Q: The target is a DUF982 domain-containing protein from Rhizobiaceae, possibly just one domain of it, and the design is a 92-residue minibinder.

Target sequence: MNMMITTSDVRWLSPVRVRIGYGFPETIRGPREALAYLDFRWPAIHGHFYRQAKEACLGALSDSRQTQIARDCFVEACVEARMLDEHSA

Starting binder: SKKERREFNEAIAKLIKRLEEKLGFEKMPNGSWRLSEDITIRYLKGGILLLILGDKVITVNFIGVSAKKVEEEIEYVVRVFRKAIEEWRASQ

Co-folded model of the target and the binder:
Amino acid sequence: MNMMITTSDVRWLSPVRVRIGYGFPETIRGPREALAYLDFRWPAIHGHFYRQAKEACLGALSDSRQTQIARDCFVEACVEARMLDEHSA
Amino acid sequence: SKKERREFNEAIAKLIKRLEEKLGFEKMPNGSWRLSEDITIRYLKGGILLLILGDKVITVNFIGVSAKKVEEEIEYVVRVFRKAIEEWRASQ
Repeated sequence: MNMMITTSDVRWLSPVRVRIGYGFPETIRGPREALAYLDFRWPAIHGHFYRQAKEACLGALSDSRQTQIARDCFVEACVEARMLDEHSA
Repeated sequence: SKKERREFNEAIAKLIKRLEEKLGFEKMPNGSWRLSEDITIRYLKGGILLLILGDKVITVNFIGVSAKKVEEEIEYVVRVFRKAIEEWRASQ
């Protein structure tokens, strides 16, 4: 019945390295950076894992217990878009 | 009910409008509200309001809260967000 206000600091212990085409790899350190990448820098093709990653990263911002799930979903979106750097996983 | 859901959504819209008016947030094409590069608001349907300050997130959970109660808390939420923004900026 009452609203609840909580504060969290959400970052991944193991960042995700991403690369667009043959550009330099960029390091994504958490759900906030991932959402910015998904919203503004993602390729035009938006598949199932792209949508799933957006939802998961948003969930992790509101519930830090979902941080690992968000990372897994973001990695899957990167694989779908062929943006995962070979030297990271 | 359909009426309760409409009233709740209207109350949330009033809150967000107040945040725009009082704090300067502007609506972005991606559905978020931006104050600066590191300061944004997102609303998740169903009643989750997020203030994002870099990697810090303040969550206001309105799930199960009546429209009347949301309206009663608008100015309090504005004050909480203003203070959180000020404190975060001072710490940068």

What does the site look like?

A: The target's N-terminal segment, Met1 to Asp9, includes a strand that pairs with the binder's fifth strand. Beside it, target helices present Arg32, Leu35, Asp39, Phe40, Lys54, Leu58, Leu61 and Ser62. All structures and outcomes here are model predictions, untested by experiment.

Q: Starting with that binder as the best design so far, does Val57Asn + Lys69Arg help, hurt or do neither?

A: It is predicted to hurt, leaving no reliable pose. Binder Val57 pairs its backbone with target Ser8 and rests against target Leu61, whereas helix residue Lys69 only grazes the target's N-terminus. A polar asparagine beside leucine is the likelier problem, though the substitutions are not separated.

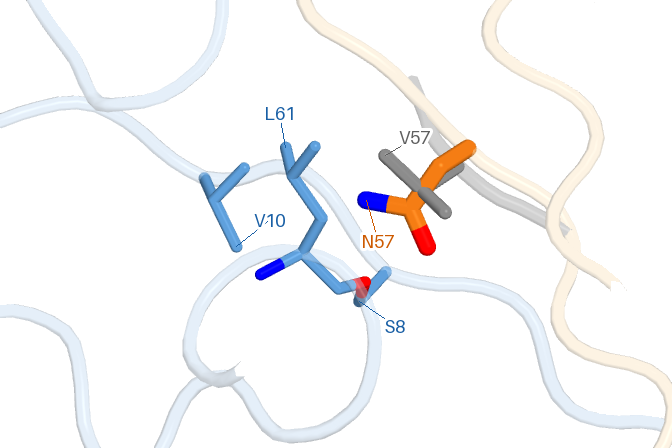
Val57Asn overlaid on the earlier pose near target Ser8, Val10 and Leu61, with the old side chain gray, the new one orange and target residues blue. In every panel, a dashed line is a polar contact in that particular model; the text follows the consensus of the predictions, so the two can differ.

Q: Would Leu50Gly + Glu73Asp bind better or worse?

A: Worse, in the prediction, and the binder's placement becomes uncertain. Leu50, on its fourth strand, covers target Leu61 and Ser62, while Glu73, on its second helix, meets target Met3. Both substitutions remove side-chain reach, and glycine may also loosen the strand.

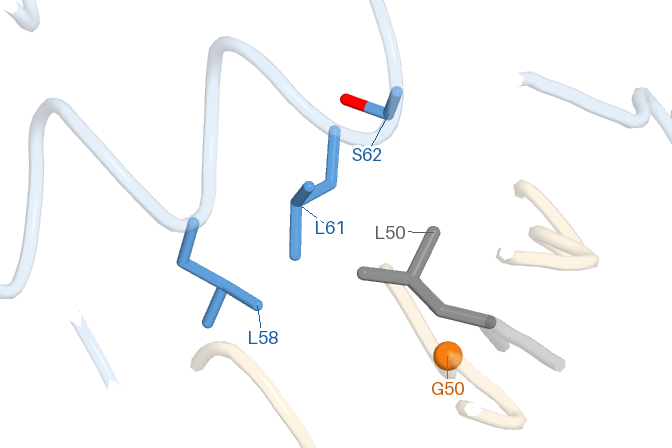
Leu50Gly with target Leu58, Leu61 and Ser62.

Q: Does Ile63Glu bind more tightly or more loosely?

A: Neither; predicted binding is about the same. This binder loop position has no lasting contact as isoleucine and only brushes target Met1 as glutamate. It is not kept.

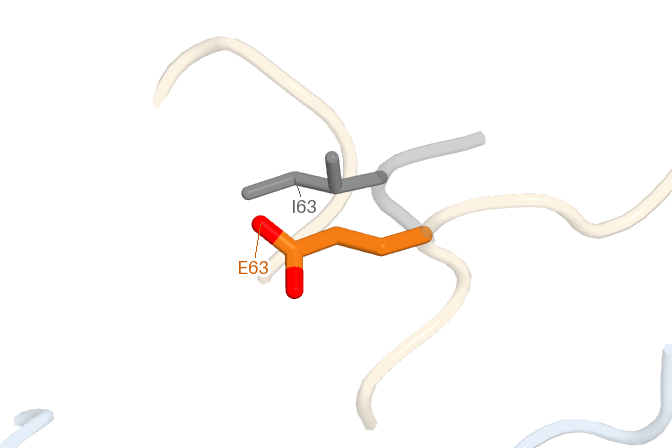
Ile63Glu, with no target residue close enough to draw.

Q: Does Met28Ala strengthen the hold?

A: No, computed binding stays roughly where it was. Neither side chain engages the target from the binder's first strand, so trimming it seems to cost little.

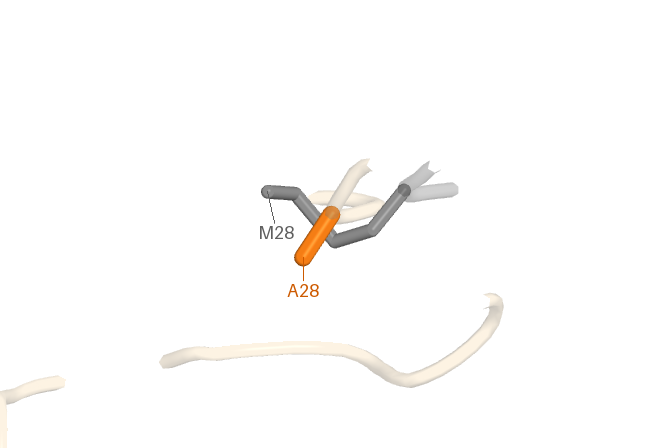
Met28Ala, with no target residue within drawing range.

Q: With Met28Pro + Asn30Gly, is binding increased, decreased or unchanged?

A: Decreased, by prediction, with no dependable pose. Binder loop residue Asn30 hydrogen-bonds to target Asp39 and touches Phe40, and glycine has no side chain to do so. Proline could also distort the first strand. The starting binder remains the best design so far.

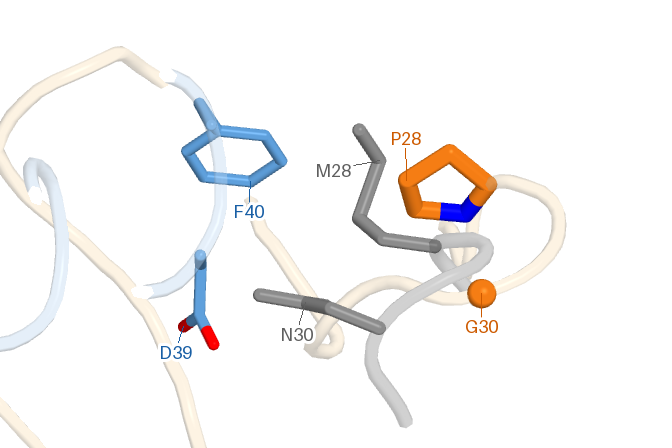
Asn30Gly and Met28Pro overlaid on the earlier pose near target Asp39 and Phe40.

Q: How does Gly54Pro + Ile63Glu rate?

A: It is predicted to help greatly and becomes the best design so far. Binder position 54 keeps its backbone hydrogen bond to target Arg32, and binder Val57 now also contacts that arginine. Binder Asn30 loses its bond to target Asp39 and its contact with Phe40, and binder Asp55 its backbone pairing with target Val10. Since Ile63Glu alone is neutral, proline probably drives the gain, perhaps by stiffening the loop leading into the pairing strand.

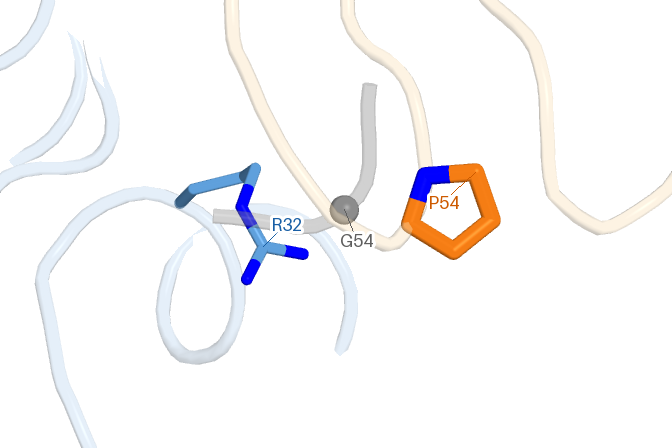
Gly54Pro beside target Arg32.

Q: Is Val65Trp + Val77Tyr better or worse than this new design?

A: Worse in the model. Both binder valines, one in a loop and one in the second helix, touch target Met3; their replacements meet Asn2 instead. The pose shifts, and although binder Met28 and Asn30 gain contacts, Val57 loses its pairing with target Ser8. The rings may be too bulky here.

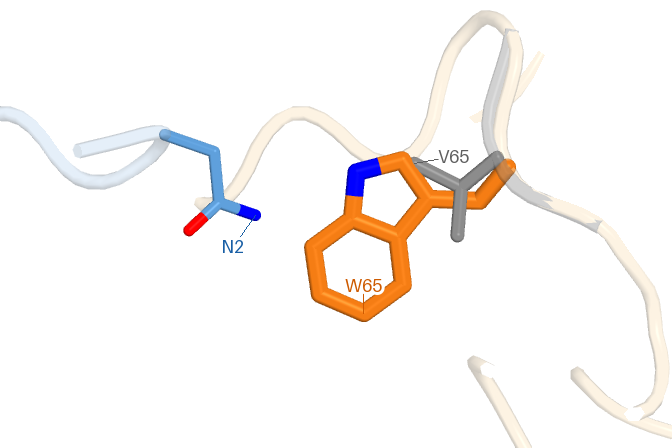
Val65Trp near target Asn2, with the old binder overlaid on the new pose.

Q: Is the hold tighter or looser with Ile52Glu?

A: Far looser, as predicted, and no convincing pose remains. Ile52, on the binder's fourth strand, lies against target Arg32 and Leu61. Glutamate might seem a good partner for arginine, but this spot apparently needs nonpolar packing.

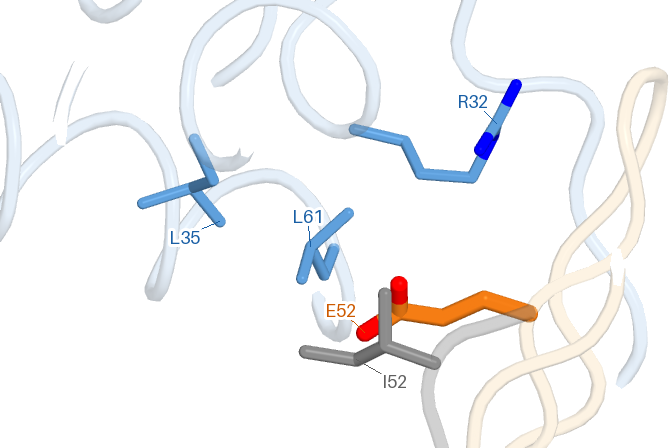
Ile52Glu among target Arg32, Leu35 and Leu61.

Q: Does Asp55Pro + Lys69Ala strengthen binding?

A: No, predicted binding is much weaker. Binder Asp55 only skims target Asp9 and Arg32. Proline settles against Asp9, but binder Pro54 loses its bond to Arg32, and Ile52 its contact with target Leu61. Position 69 stays clear of the target, so consecutive prolines may be bending the loop unfavorably.

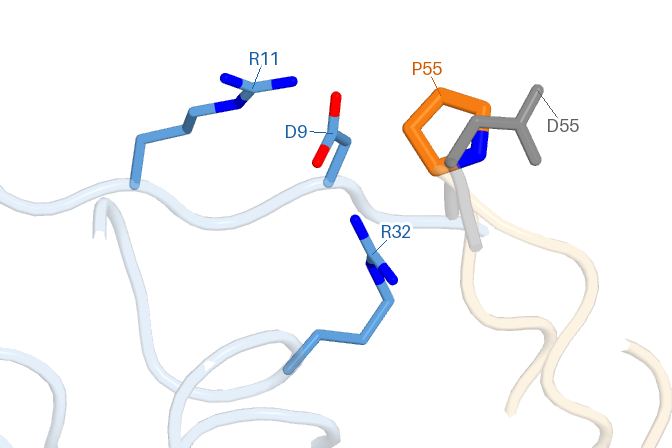
Asp55Pro near target Asp9, Arg11 and Arg32.

Q: How would you classify Ile48Asn + Asp55Gln?

A: Predicted binding is decreased. Binder Gln55 gains a hydrogen bond to target Arg11, but fourth-strand position 48 keeps only a faint touch on target Ser62. Binder Ile52 also parts from target Leu61, and Val57 from Arg32. The lost packing may outweigh the new bond.

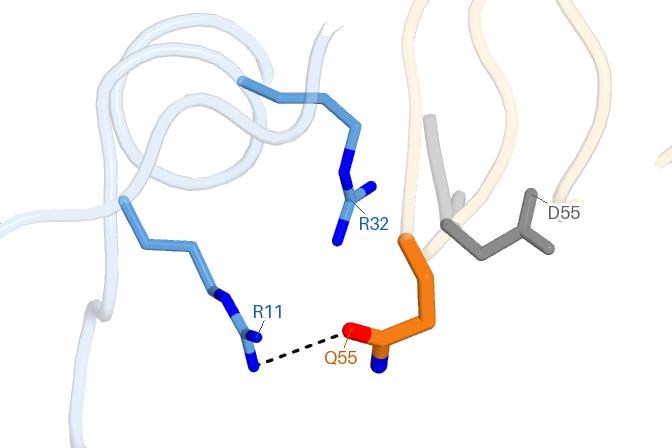
Asp55Gln near target Arg11 and Arg32.

Q: Is Glu72Lys + Tyr76Lys helpful, harmful or neutral?

A: Helpful, by prediction, and both are carried forward in the best design so far. On the binder's second helix, position 72 has no lasting target contact either way, while Lys76 keeps tyrosine's contact with target Met3 and gives up Ile5. These contacts do not explain the gain.

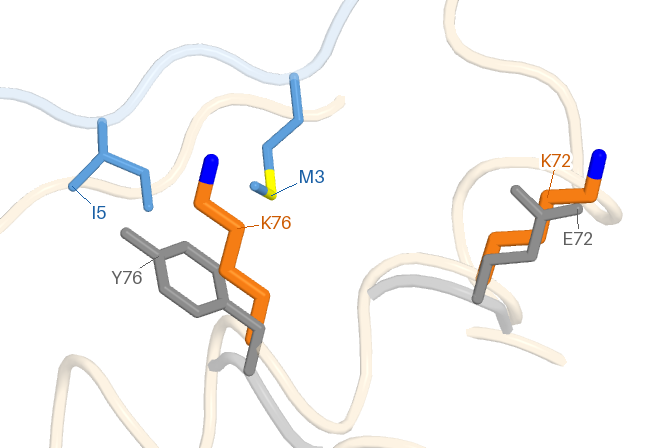
Tyr76Lys and Glu72Lys, with target Met3 and Ile5.

Q: Would Arg6Glu do better or worse than that?

A: Neither; it is modelled as about equal and is not kept. The charge reversal lies on the binder's first helix, out of contact with the target.

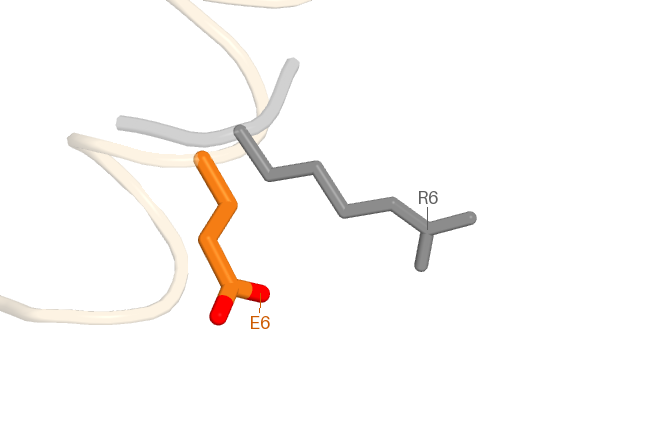
Arg6Glu, with no target residue near enough to show.

Q: Does Ile48Asp + Leu53Asp tighten or loosen binding?

A: It is expected to loosen it. Binder Asp48 keeps the contact with target Ser62 and adds a hydrogen bond, while position 53 remains only marginally in touch with target Arg32. Replacing hydrophobic residues with charges may unsettle the binder's fourth strand.

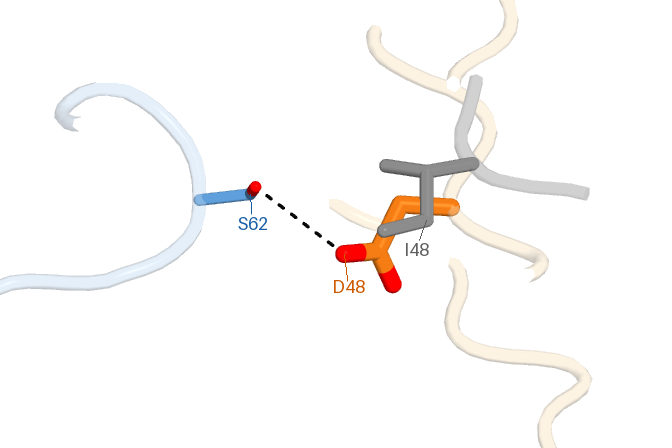
Ile48Asp beside target Ser62.

Q: Does Asp55Ala + Gly64Phe give a stronger hold?

A: No, the computed hold is weaker. Binder Ala55 brushes target Asp9 and Arg32 as aspartate does, and Phe64 makes fuller contact with target Met1. Losing the charge near Arg32, or a flexible loop glycine, could be responsible.

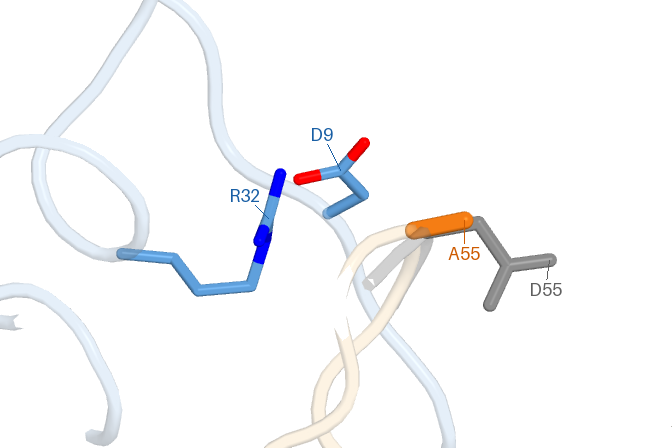
Asp55Ala near target Asp9 and Arg32.

Q: Does Arg42Tyr increase binding, decrease it or leave it unchanged?

A: It increases predicted binding and gives the new best design so far. Arg42, on the binder's third strand, forms a salt bridge with target Asp39 and touches Leu58. Tyrosine lies against target Leu35, Lys54 and Leu58 and hydrogen-bonds to Asp39 and Lys54. Binder Asn30 also regains its bond to Asp39, and binder Arg34 meets target Phe40. A ring with a hydroxyl seems to suit this mixed nonpolar and charged patch.

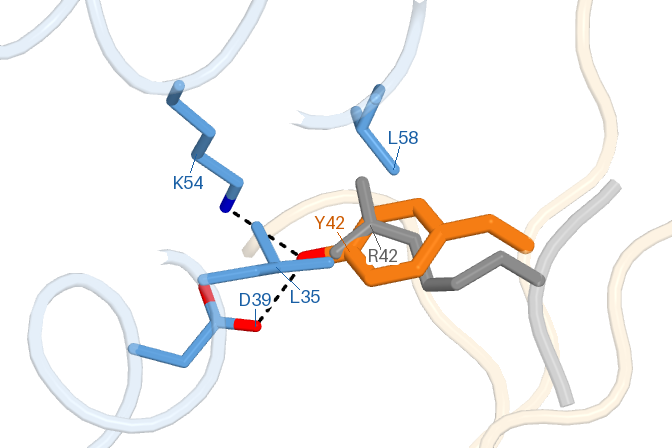
Arg42Tyr among target Leu35, Asp39, Lys54 and Leu58.

Q: What is the rating for Leu44Ala + Lys56Leu?

A: It hurts in the prediction. Binder Ala44, on the third strand, no longer reaches target Leu58. Position 56, on the pairing strand, trades target Thr7 for Ile5 and a backbone bond to Ser8. The pose shifts, separating binder Tyr42 from target Lys54 and Leu50 from target Leu61, which may outweigh new contacts at binder Met28 and Asn30.

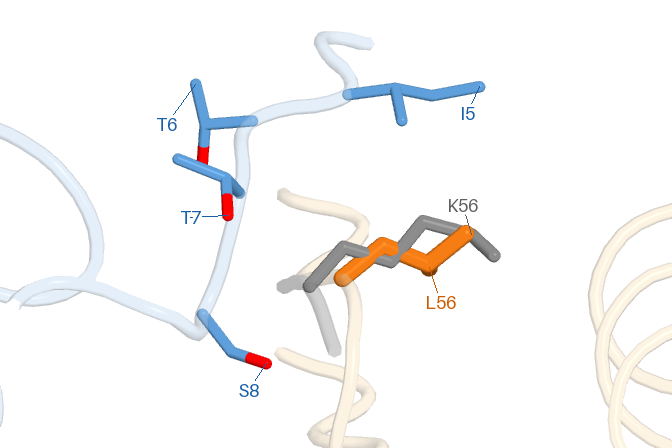
Lys56Leu along target Ile5 to Ser8, with the old binder overlaid on the new pose.

Q: Would Leu50Glu + Asp55Val fare better or worse?

A: Far worse, the model predicts, although the contacts hardly change. Binder Glu50 still meets target Leu61, and Val55 still skims Asp9 and Arg32. Placing a charge against leucine is a plausible cost, but the loop substitution may contribute.

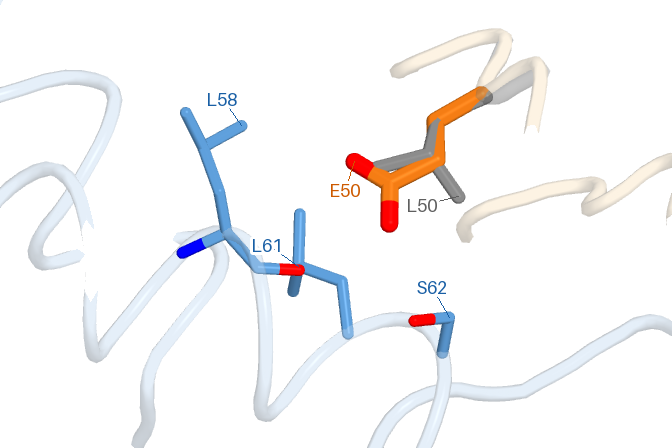
Leu50Glu with target Leu58, Leu61 and Ser62.

Q: Is binding tighter or looser with Pro54Tyr?

A: Looser, by prediction. The backbone bond to target Arg32 survives, but binder Tyr42 loses target Lys54, and Asn30 touches target Asp39 without its hydrogen bond. Glycine, proline and tyrosine all bond to Arg32, suggesting that proline's advantage lies in shaping the loop.

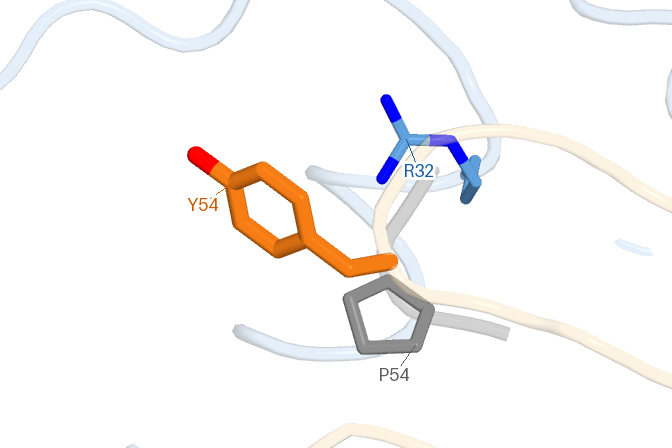
Pro54Tyr beside target Arg32.

Q: Does Tyr42Ala + Val57Ile strengthen the interaction?

A: No, predicted binding is far weaker, with no trustworthy pose. Alanine removes the binder's ring and hydroxyl from the patch around target Leu35, Asp39, Lys54 and Leu58. Isoleucine adds bulk where binder Val57 meets target Arg32 and Leu61. The lost tyrosine is the likelier cause, though crowding is possible.

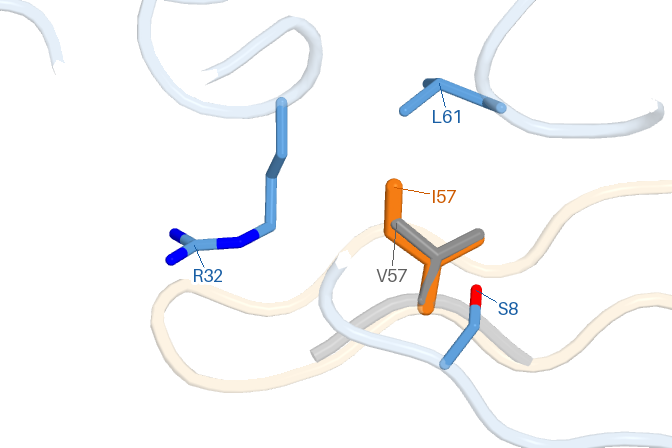
Val57Ile overlaid on the earlier pose near target Ser8, Arg32 and Leu61.

Q: Which design is best overall?

A: The one carrying Arg42Tyr + Gly54Pro + Ile63Glu + Glu72Lys + Tyr76Lys. It is predicted to bind far better than the start, with a confidently modelled interface.

Its sequence is: SKKERREFNEAIAKLIKRLEEKLGFEKMPNGSWRLSEDITIYYLKGGILLLILPDKVITVNFEGVSAKKVEKEIEKVVRVFRKAIEEWRASQ

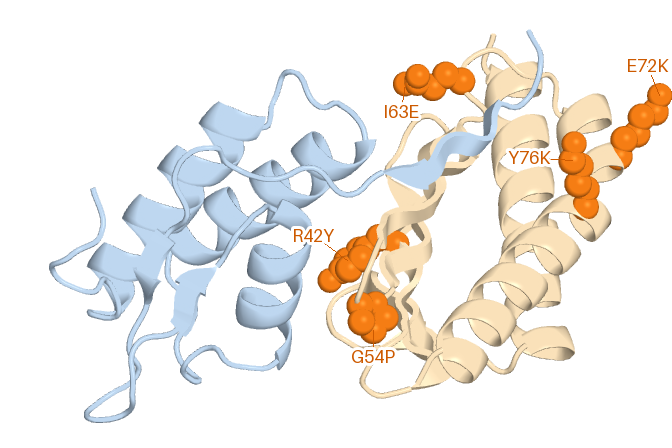
The final complex, with the target pale blue, the binder pale orange and side chains that differ from the start as orange spheres.

Q: What does this target want from a binder?

A: The predictions favor a strand in which binder Val57, Thr59 and Asn61 pair through the backbone with target Ser8, Thr6 and Met4. Alongside it, binder Val60, Phe62, Val65, Val77 and Val80 give nonpolar cover to the target's N-terminal segment, especially Met3 and Ile5. Lysines at binder positions 72 and 76 are favored as a pair, for unclear reasons.

Against the target's helices, they favor hydrophobic side chains at binder positions 44, 50, 52 and 57, facing Leu58, Leu61 and Arg32. The clearest preferences are isoleucine over glutamate at 52, tyrosine at 42 for both packing and hydrogen bonding, and proline at 54.

They disfavor charged or polar replacements in the fourth strand, shrinking its Leu50 or the nearby Leu44, large rings at 65 and 77, and replacing Asp55, although most of that evidence comes from paired substitutions. An added hydrogen bond does not guarantee better predicted binding, particularly when existing packing is lost.